# Reshaping a minibinder for a HigA antitoxin

The target is a HigA-family addiction module antidote protein from Betaproteobacteria, possibly a single domain of it. All structures and binding outcomes here are predictions, with no affinity measurements behind them.

Target: MTEAAQQLGVTRTALSRVLNGHAAISPEMARRIEAWLGPDRGGRAELWLGMQLDYDLWVAEQKPAPKVVRAPELVSA

Starting binder: SLSIEELARRHPEAAERALRRLETRGGPRINRREIIDAFARAFRGDPDRAERVRRALERAEHTPPHAILLAFVIFHLLRERERQ

The two are predicted to dock like this:
Amino acid sequence: MTEAAQQLGVTRTALSRVLNGHAAISPEMARRIEAWLGPDRGGRAELWLGMQLDYDLWVAEQKPAPKVVRAPELVSA
Amino acid sequence: SLSIEELARRHPEAAERALRRLETRGGPRINRREIIDAFARAFRGDPDRAERVRRALERAEHTPPHAILLAFVIFHLLRERERQ
Repeated sequence: MTEAAQQLGVTRTALSRVLNGHAAISPEMARRIEAWLGPDRGGRAELWLGMQLDYDLWVAEQKPAPKVVRAPELVSA
Repeated sequence: SLSIEELARRHPEAAERALRRLETRGGPRINRREIIDAFARAFRGDPDRAERVRRALERAEHTPPHAILLAFVIFHLLRERERQ
């Protein structure tokens, strides 16, 4: 883990929080992972962000639907 | 309960296979079922192991499947470096 954090250019704590699910994979982290893996192994930044996006929405959807008033129609924008 | 470190140590190629499988799908969102399926299919030559991995990932309620996949990738690359 320490070696991987050094190669990714992040602190060991920052990497550990991501691996334990206590922090999201940020766009910056996703770009670091992509660069670290290189073009031959897969794992583009978009892949990691797509997985994080779905997870974040899934977590939010476990809560009751938010109370939101529908936006009015835009006539001149 | 399955140890992520032990699983990664014993199956170093599984993470790369899962990543390649996920990379070929379309669309921006990749749901947890897709991640679990891609990971389990990395053990296709061993159906009993594939099922155990699937169940372990489904039970990992405290760790998102994509975080587990990243841990596997890290262990795979670190082991690959040690062999050089």

The 84-residue binder lays its fifth helix across a hydrophobic target surface that includes Leu19, Trp36, Trp48 and Met51. Its second helix and the following loop form salt bridges with target Arg44 and Asp54. Each variant changes the binder and is compared with the reference, the best design so far.

## Variant 1

Leucine 19 goes to glutamine, proline 28 to asparagine, asparagine 31 to aspartate and leucine 70 to alanine. Both leucines touch target Trp48, and Leu70 also meets target Leu19 and Ile33; the other two barely reach the target.

Predicted binding is much weaker, with no reliable pose. Lost hydrophobic packing is a likely cause, though no change is isolated.

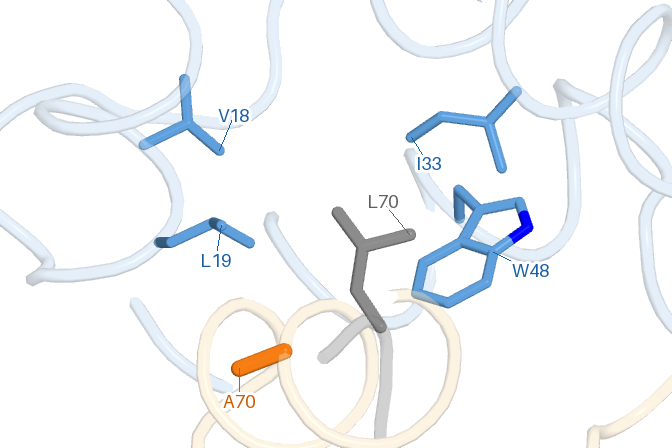
Leucine 70 to alanine, old side chain gray and new orange, with target Leu19, Ile33 and Trp48 in blue. These views use one predicted model apiece and draw its polar contacts as dashes; the text goes by what most predictions agree on, which may be fewer bonds.

## Variant 2

Arginine 29 changes to asparagine and glutamate 80 to aspartate. The originals form salt bridges with target Asp54 and Arg41, respectively.

This variant ranks far lower and cannot be placed confidently. The shorter side chains may fail to reach their partners, and position 29 also loses its charge.

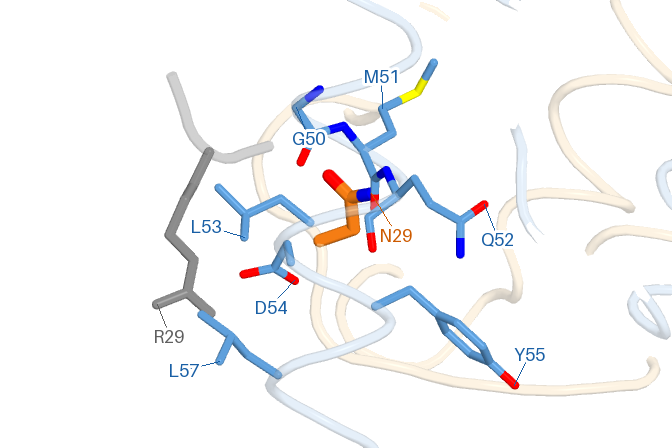
Arginine 29 to asparagine, overlaid on the reference pose near target Leu53, Asp54 and Leu57.

## Variant 3

Glycine 45, a loop residue without steady target contact, changes to aspartate.

The design comes out behind in the prediction, its pose uncertain. Contacts do not explain this; the loop may need glycine's backbone freedom.

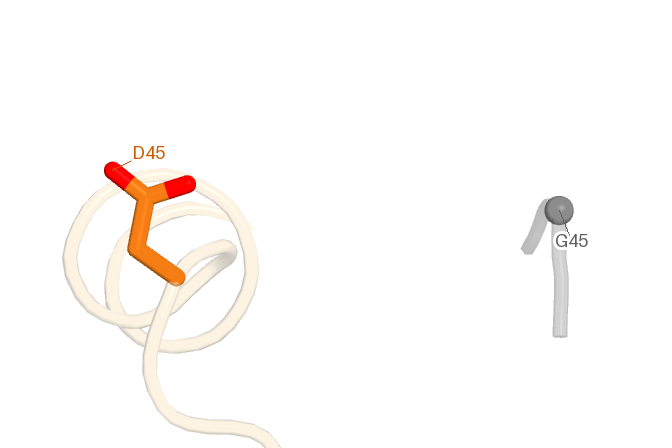
Glycine 45 to aspartate, overlaid on the reference pose with no target residue nearby.

## Variant 4

Glutamate 5 goes to leucine, leucine 19 to methionine, proline 28 to arginine and phenylalanine 43 to tyrosine. Of these, only Leu19 makes substantial contact, with target Trp48.

The modelled interaction gets stronger, and this becomes the reference. Binder Met19 lies against target Leu37 and Arg41 through Gly43, while Arg28 brushes the surface and the other two make no steady contact. Flexible methionine may suit that target loop, but the credit cannot be divided.

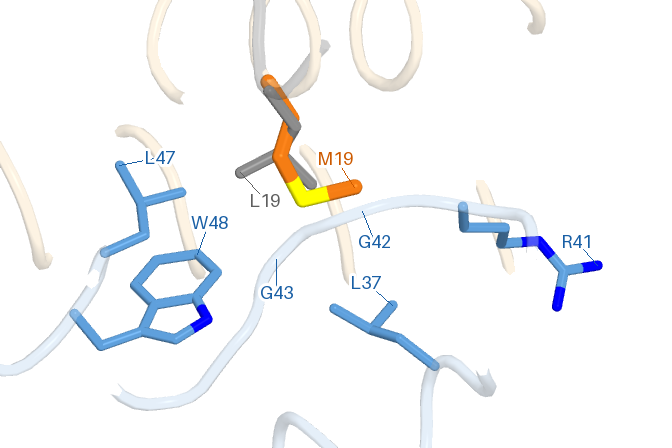
Leucine 19 to methionine beside target Leu37, Arg41 and Trp48.

## Variant 5

Threonine 24, in the second helix and without a steady target partner, changes to serine.

The variant ranks higher and is carried forward. Serine has no partner either, but binder Arg29 regains packing on target Leu53 and Leu57, suggesting an indirect effect on the neighbouring loop.

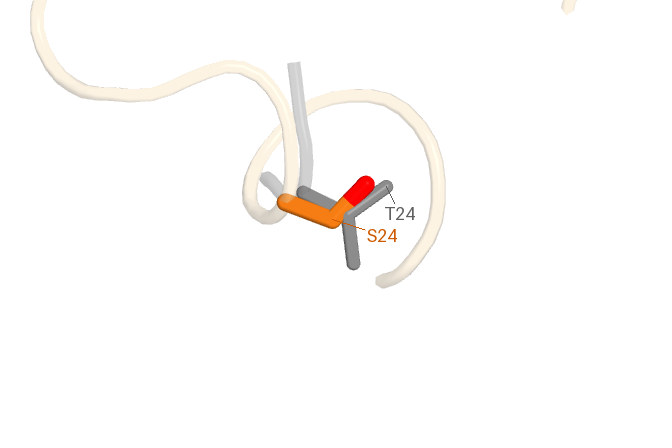
Threonine 24 to serine, with no target residue nearby.

## Variant 6

Methionine 19 goes to tryptophan, arginine 20 to tyrosine, asparagine 31 to tyrosine and arginine 81 to asparagine. The first two engage the target's Arg41 loop, Asn31 grazes target Asp54, and Arg81 pairs with target Glu3.

Predicted binding is far weaker. Trp19 meets target Gly43 and Trp48, and Tyr31 meets target Asp54, but neither arginine replacement holds a contact. Losing a hydrogen bond and a salt bridge may outweigh the new packing.

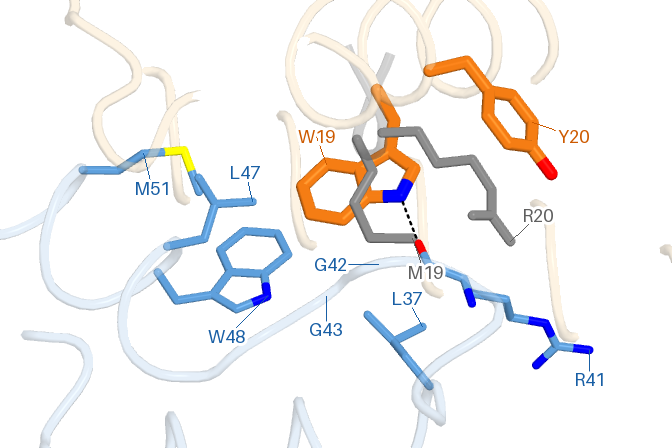
Methionine 19 to tryptophan and arginine 20 to tyrosine near target Arg41, Gly43 and Trp48.

## Variant 7

Glutamate 23 changes to arginine and leucine 70 to alanine. The glutamate hydrogen-bonds to the backbone of target Gly43 and Arg44 and pairs with the latter's charge; the leucine sits among target Leu19, Ile33 and Trp48.

The design ranks much lower, without a dependable pose. Charge repulsion and an emptied hydrophobic site could both contribute.

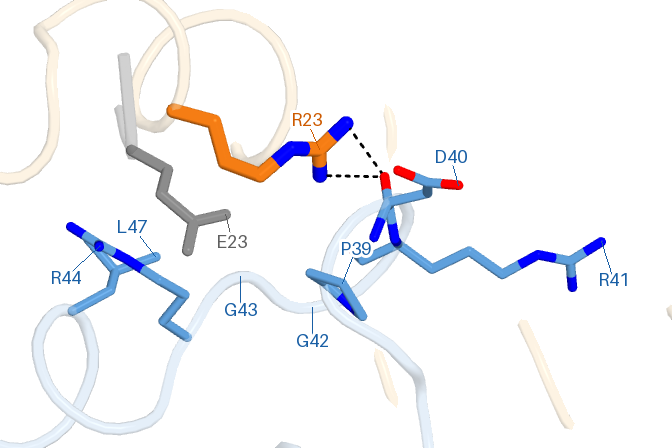
Glutamate 23 to arginine beside target Gly43 and Arg44.

## Variant 8

Glutamate 23, the partner of target Arg44, goes to glutamine, and leucine 69, against target Trp48 and Met51, to valine.

The modelled interaction gets much weaker. Valine keeps the same neighbours, while glutamine still touches the loop but loses the salt bridge and hydrogen bonds. Those losses or valine's smaller size may be responsible.

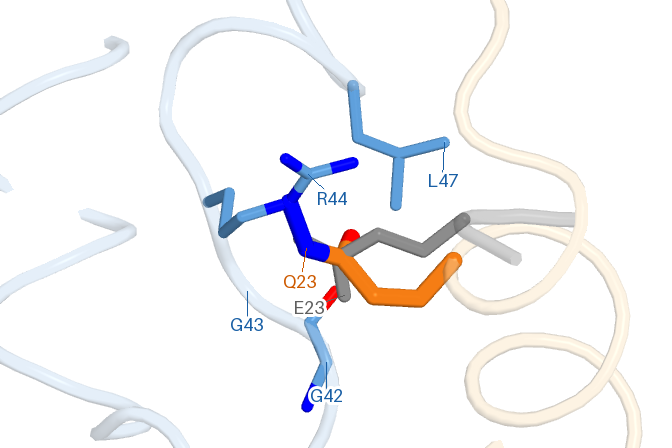
Glutamate 23 to glutamine near target Gly42, Gly43 and Arg44.

## Variant 9

Glutamate 23, bonded to target Gly43 and Arg44, changes to alanine on its own.

This comes out far behind in the prediction. Alanine touches only target Gly42, and binder Met19 slips off target Leu37 and Arg41. In this reference, glutamate's polar bonds appear to anchor the second helix.

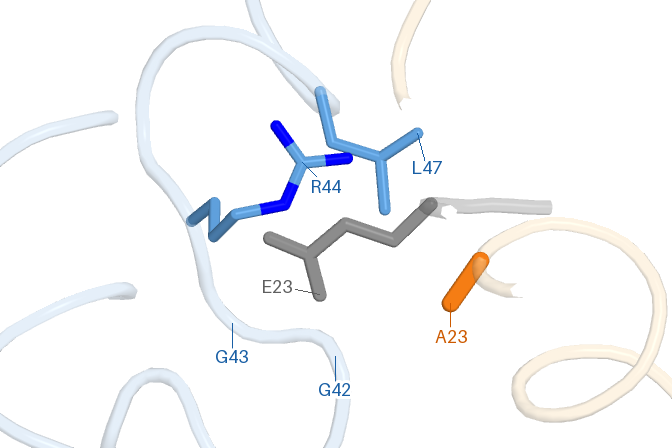
Glutamate 23 to alanine beside target Gly42 and Arg44.

## Variant 10

Glutamate 23 goes to glycine, isoleucine 35 to alanine, leucine 77 to glutamine and glutamate 80 to asparagine. Their target partners include Arg44, Met51, Trp36 and Arg41, respectively.

The variant ranks far lower, and no convincing pose emerges. Stripping salt bridges and hydrophobic packing together probably leaves too little support.

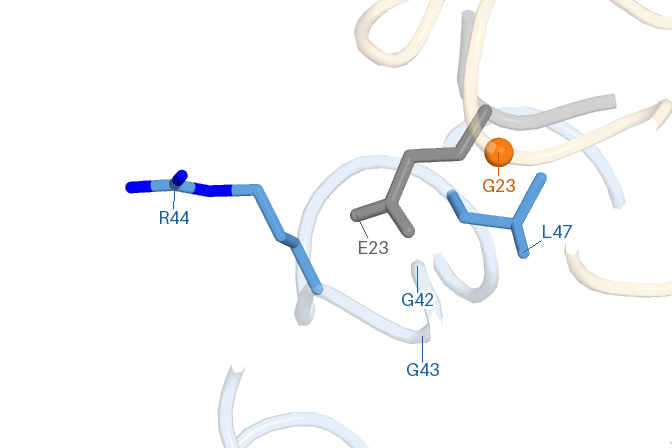
Glutamate 23 to glycine near target Gly43 and Arg44.

## Variant 11

Arginine 21 changes to isoleucine and glutamate 23 to alanine. The arginine has no steady target contact; the glutamate holds target Gly43 and Arg44.

Predicted binding is much stronger, making this the reference. Ile21 stays off the target and Ala23 only grazes target Arg41. Elsewhere, binder Leu22 gains target Leu37 and Gly43, and binder Leu5 gains target Met1.

Alanine alone ranks far lower against the same reference, so isoleucine makes the difference here, although it is never tested alone. Together they may let the second helix settle differently, trading a salt bridge for closer packing.

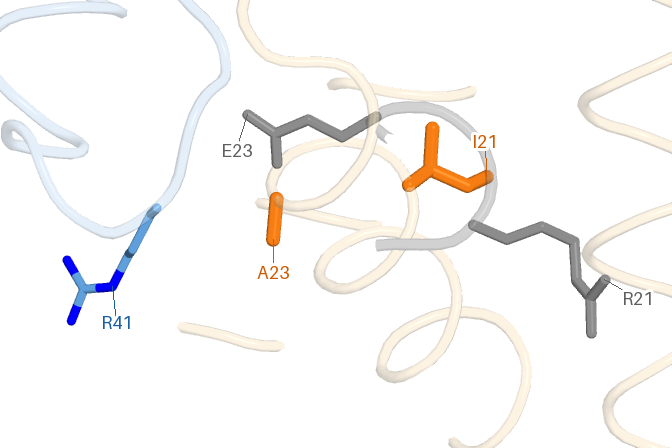
Glutamate 23 to alanine and arginine 21 to isoleucine with target Arg41, the old binder overlaid on the new pose.

## Variant 12

Alanine 67, which rests on target Leu19, changes to lysine.

The modelled interaction gets far weaker. Lysine hydrogen-bonds to the backbone of target Val18 and Ala23, but binder Gly26 and Gly27 lose their backbone bonds to target Gly43 and Leu47. Added bulk here seems to disturb the fit elsewhere.

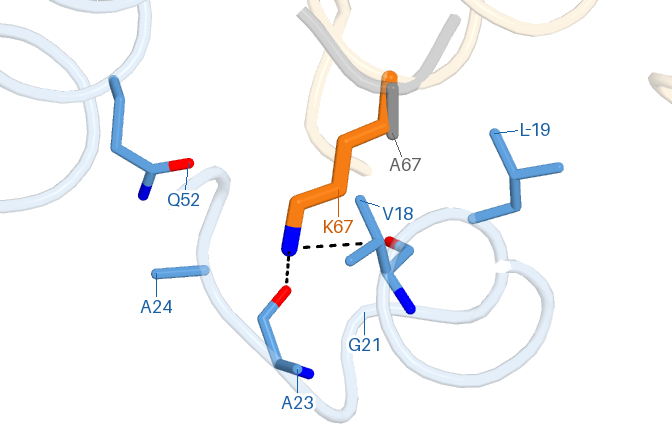
Alanine 67 to lysine among target Val18, Leu19 and Ala23.

## Variant 13

Alanine 67, on target Leu19, goes to leucine, and arginine 81, now barely reaching target Glu3, to tyrosine.

The design ranks much lower. Leucine meets target Val18 and Ile25, and tyrosine packs against target Glu3, yet the same glycine backbone bonds disappear. The parallel with lysine suggests a size limit at position 67, though tyrosine may contribute.

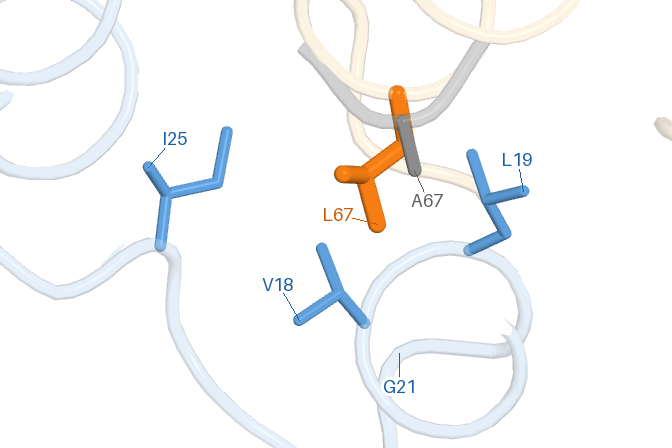
Alanine 67 to leucine near target Val18, Leu19 and Ile25.

## Variant 14

Leucine 22 goes to valine, glutamate 61 to methionine, alanine 71 to leucine and arginine 81 to asparagine. Leu22 nestles among target Leu37, Gly43, Leu47 and Trp48; the others make little or no contact.

The variant falls far behind in the prediction, and its pose shifts. Valine retains only target Leu47, while Leu71 presses on target Leu19. Lost reach at 22 and crowding at 71 are both plausible causes.

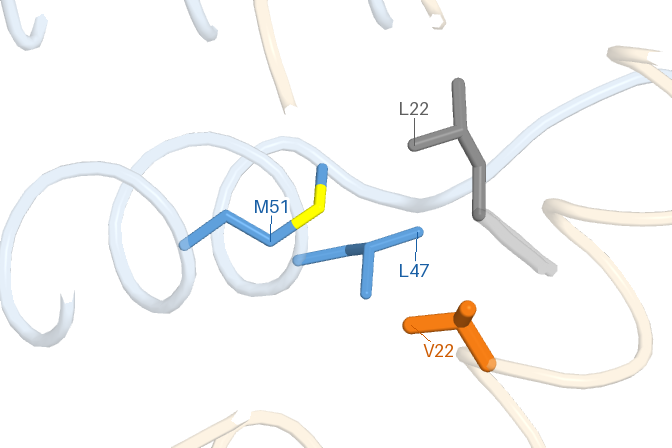
Leucine 22 to valine near target Leu47 and Met51, the old binder overlaid on the new pose.

## Variant 15

Isoleucine 4, which skims target Leu19, changes to leucine, and phenylalanine 39, without steady target contact, to alanine.

Predicted binding is weaker. Neither position changes its target contacts, but binder Leu22 loses target Leu37. Removing the aromatic ring may loosen the binder's own core.

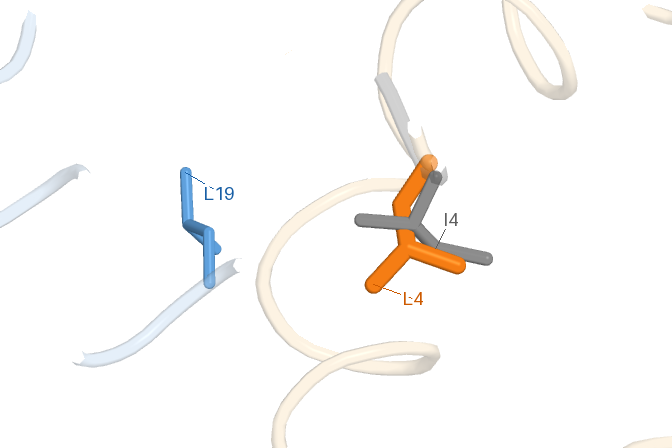
Isoleucine 4 to leucine beside target Leu19.

## Variant 16

Glycine 45, still without a target partner, changes to aspartate in the current reference.

This ranks far lower. Aspartate makes no steady contact, yet binder Leu22 loses target Leu37, Gly43 and Leu47. As in variant 3, loop strain is a possible indirect cause.

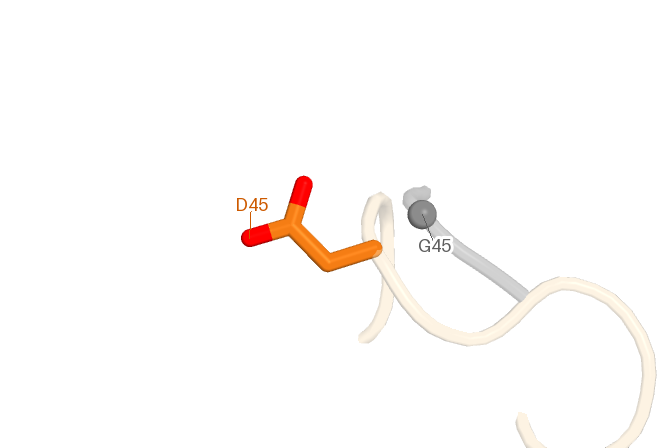
Glycine 45 to aspartate, the old binder overlaid on the new pose with no target residue nearby.

## What the target wants

The best design is variant 11, which inherits the changes of variants 4 and 5 and ranks far higher than the start, with a confidently predicted interface.

Final binder: SLSILELARRHPEAAERAMRILASRGGRRINRREIIDAFARAYRGDPDRAERVRRALERAEHTPPHAILLAFVIFHLLRERERQ

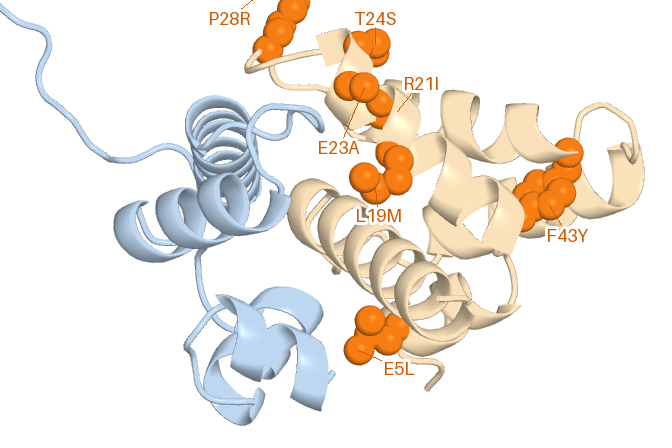
The final complex, target pale blue and binder pale orange, with side chains that differ from the start as orange spheres.

The predictions favor hydrophobic side chains at binder positions 69, 70, 73, 74 and 77, covering target Leu19, Trp36, Trp48 and Met51. Binder His66 hydrogen-bonds to target Gln52, and binder Arg29 pairs with target Asp54. They also favor leucine at 22, with binder Gly26 and Gly27 bonding to the backbone of target Gly43 and Leu47.

At binder position 23, glutamate is preferred while arginine occupies 21, but alanine paired with isoleucine 21 ranks highest. The predictions argue against bulk at 67, aspartate at 45 and, less certainly, shrinking binder Leu22, Phe39 or Leu70.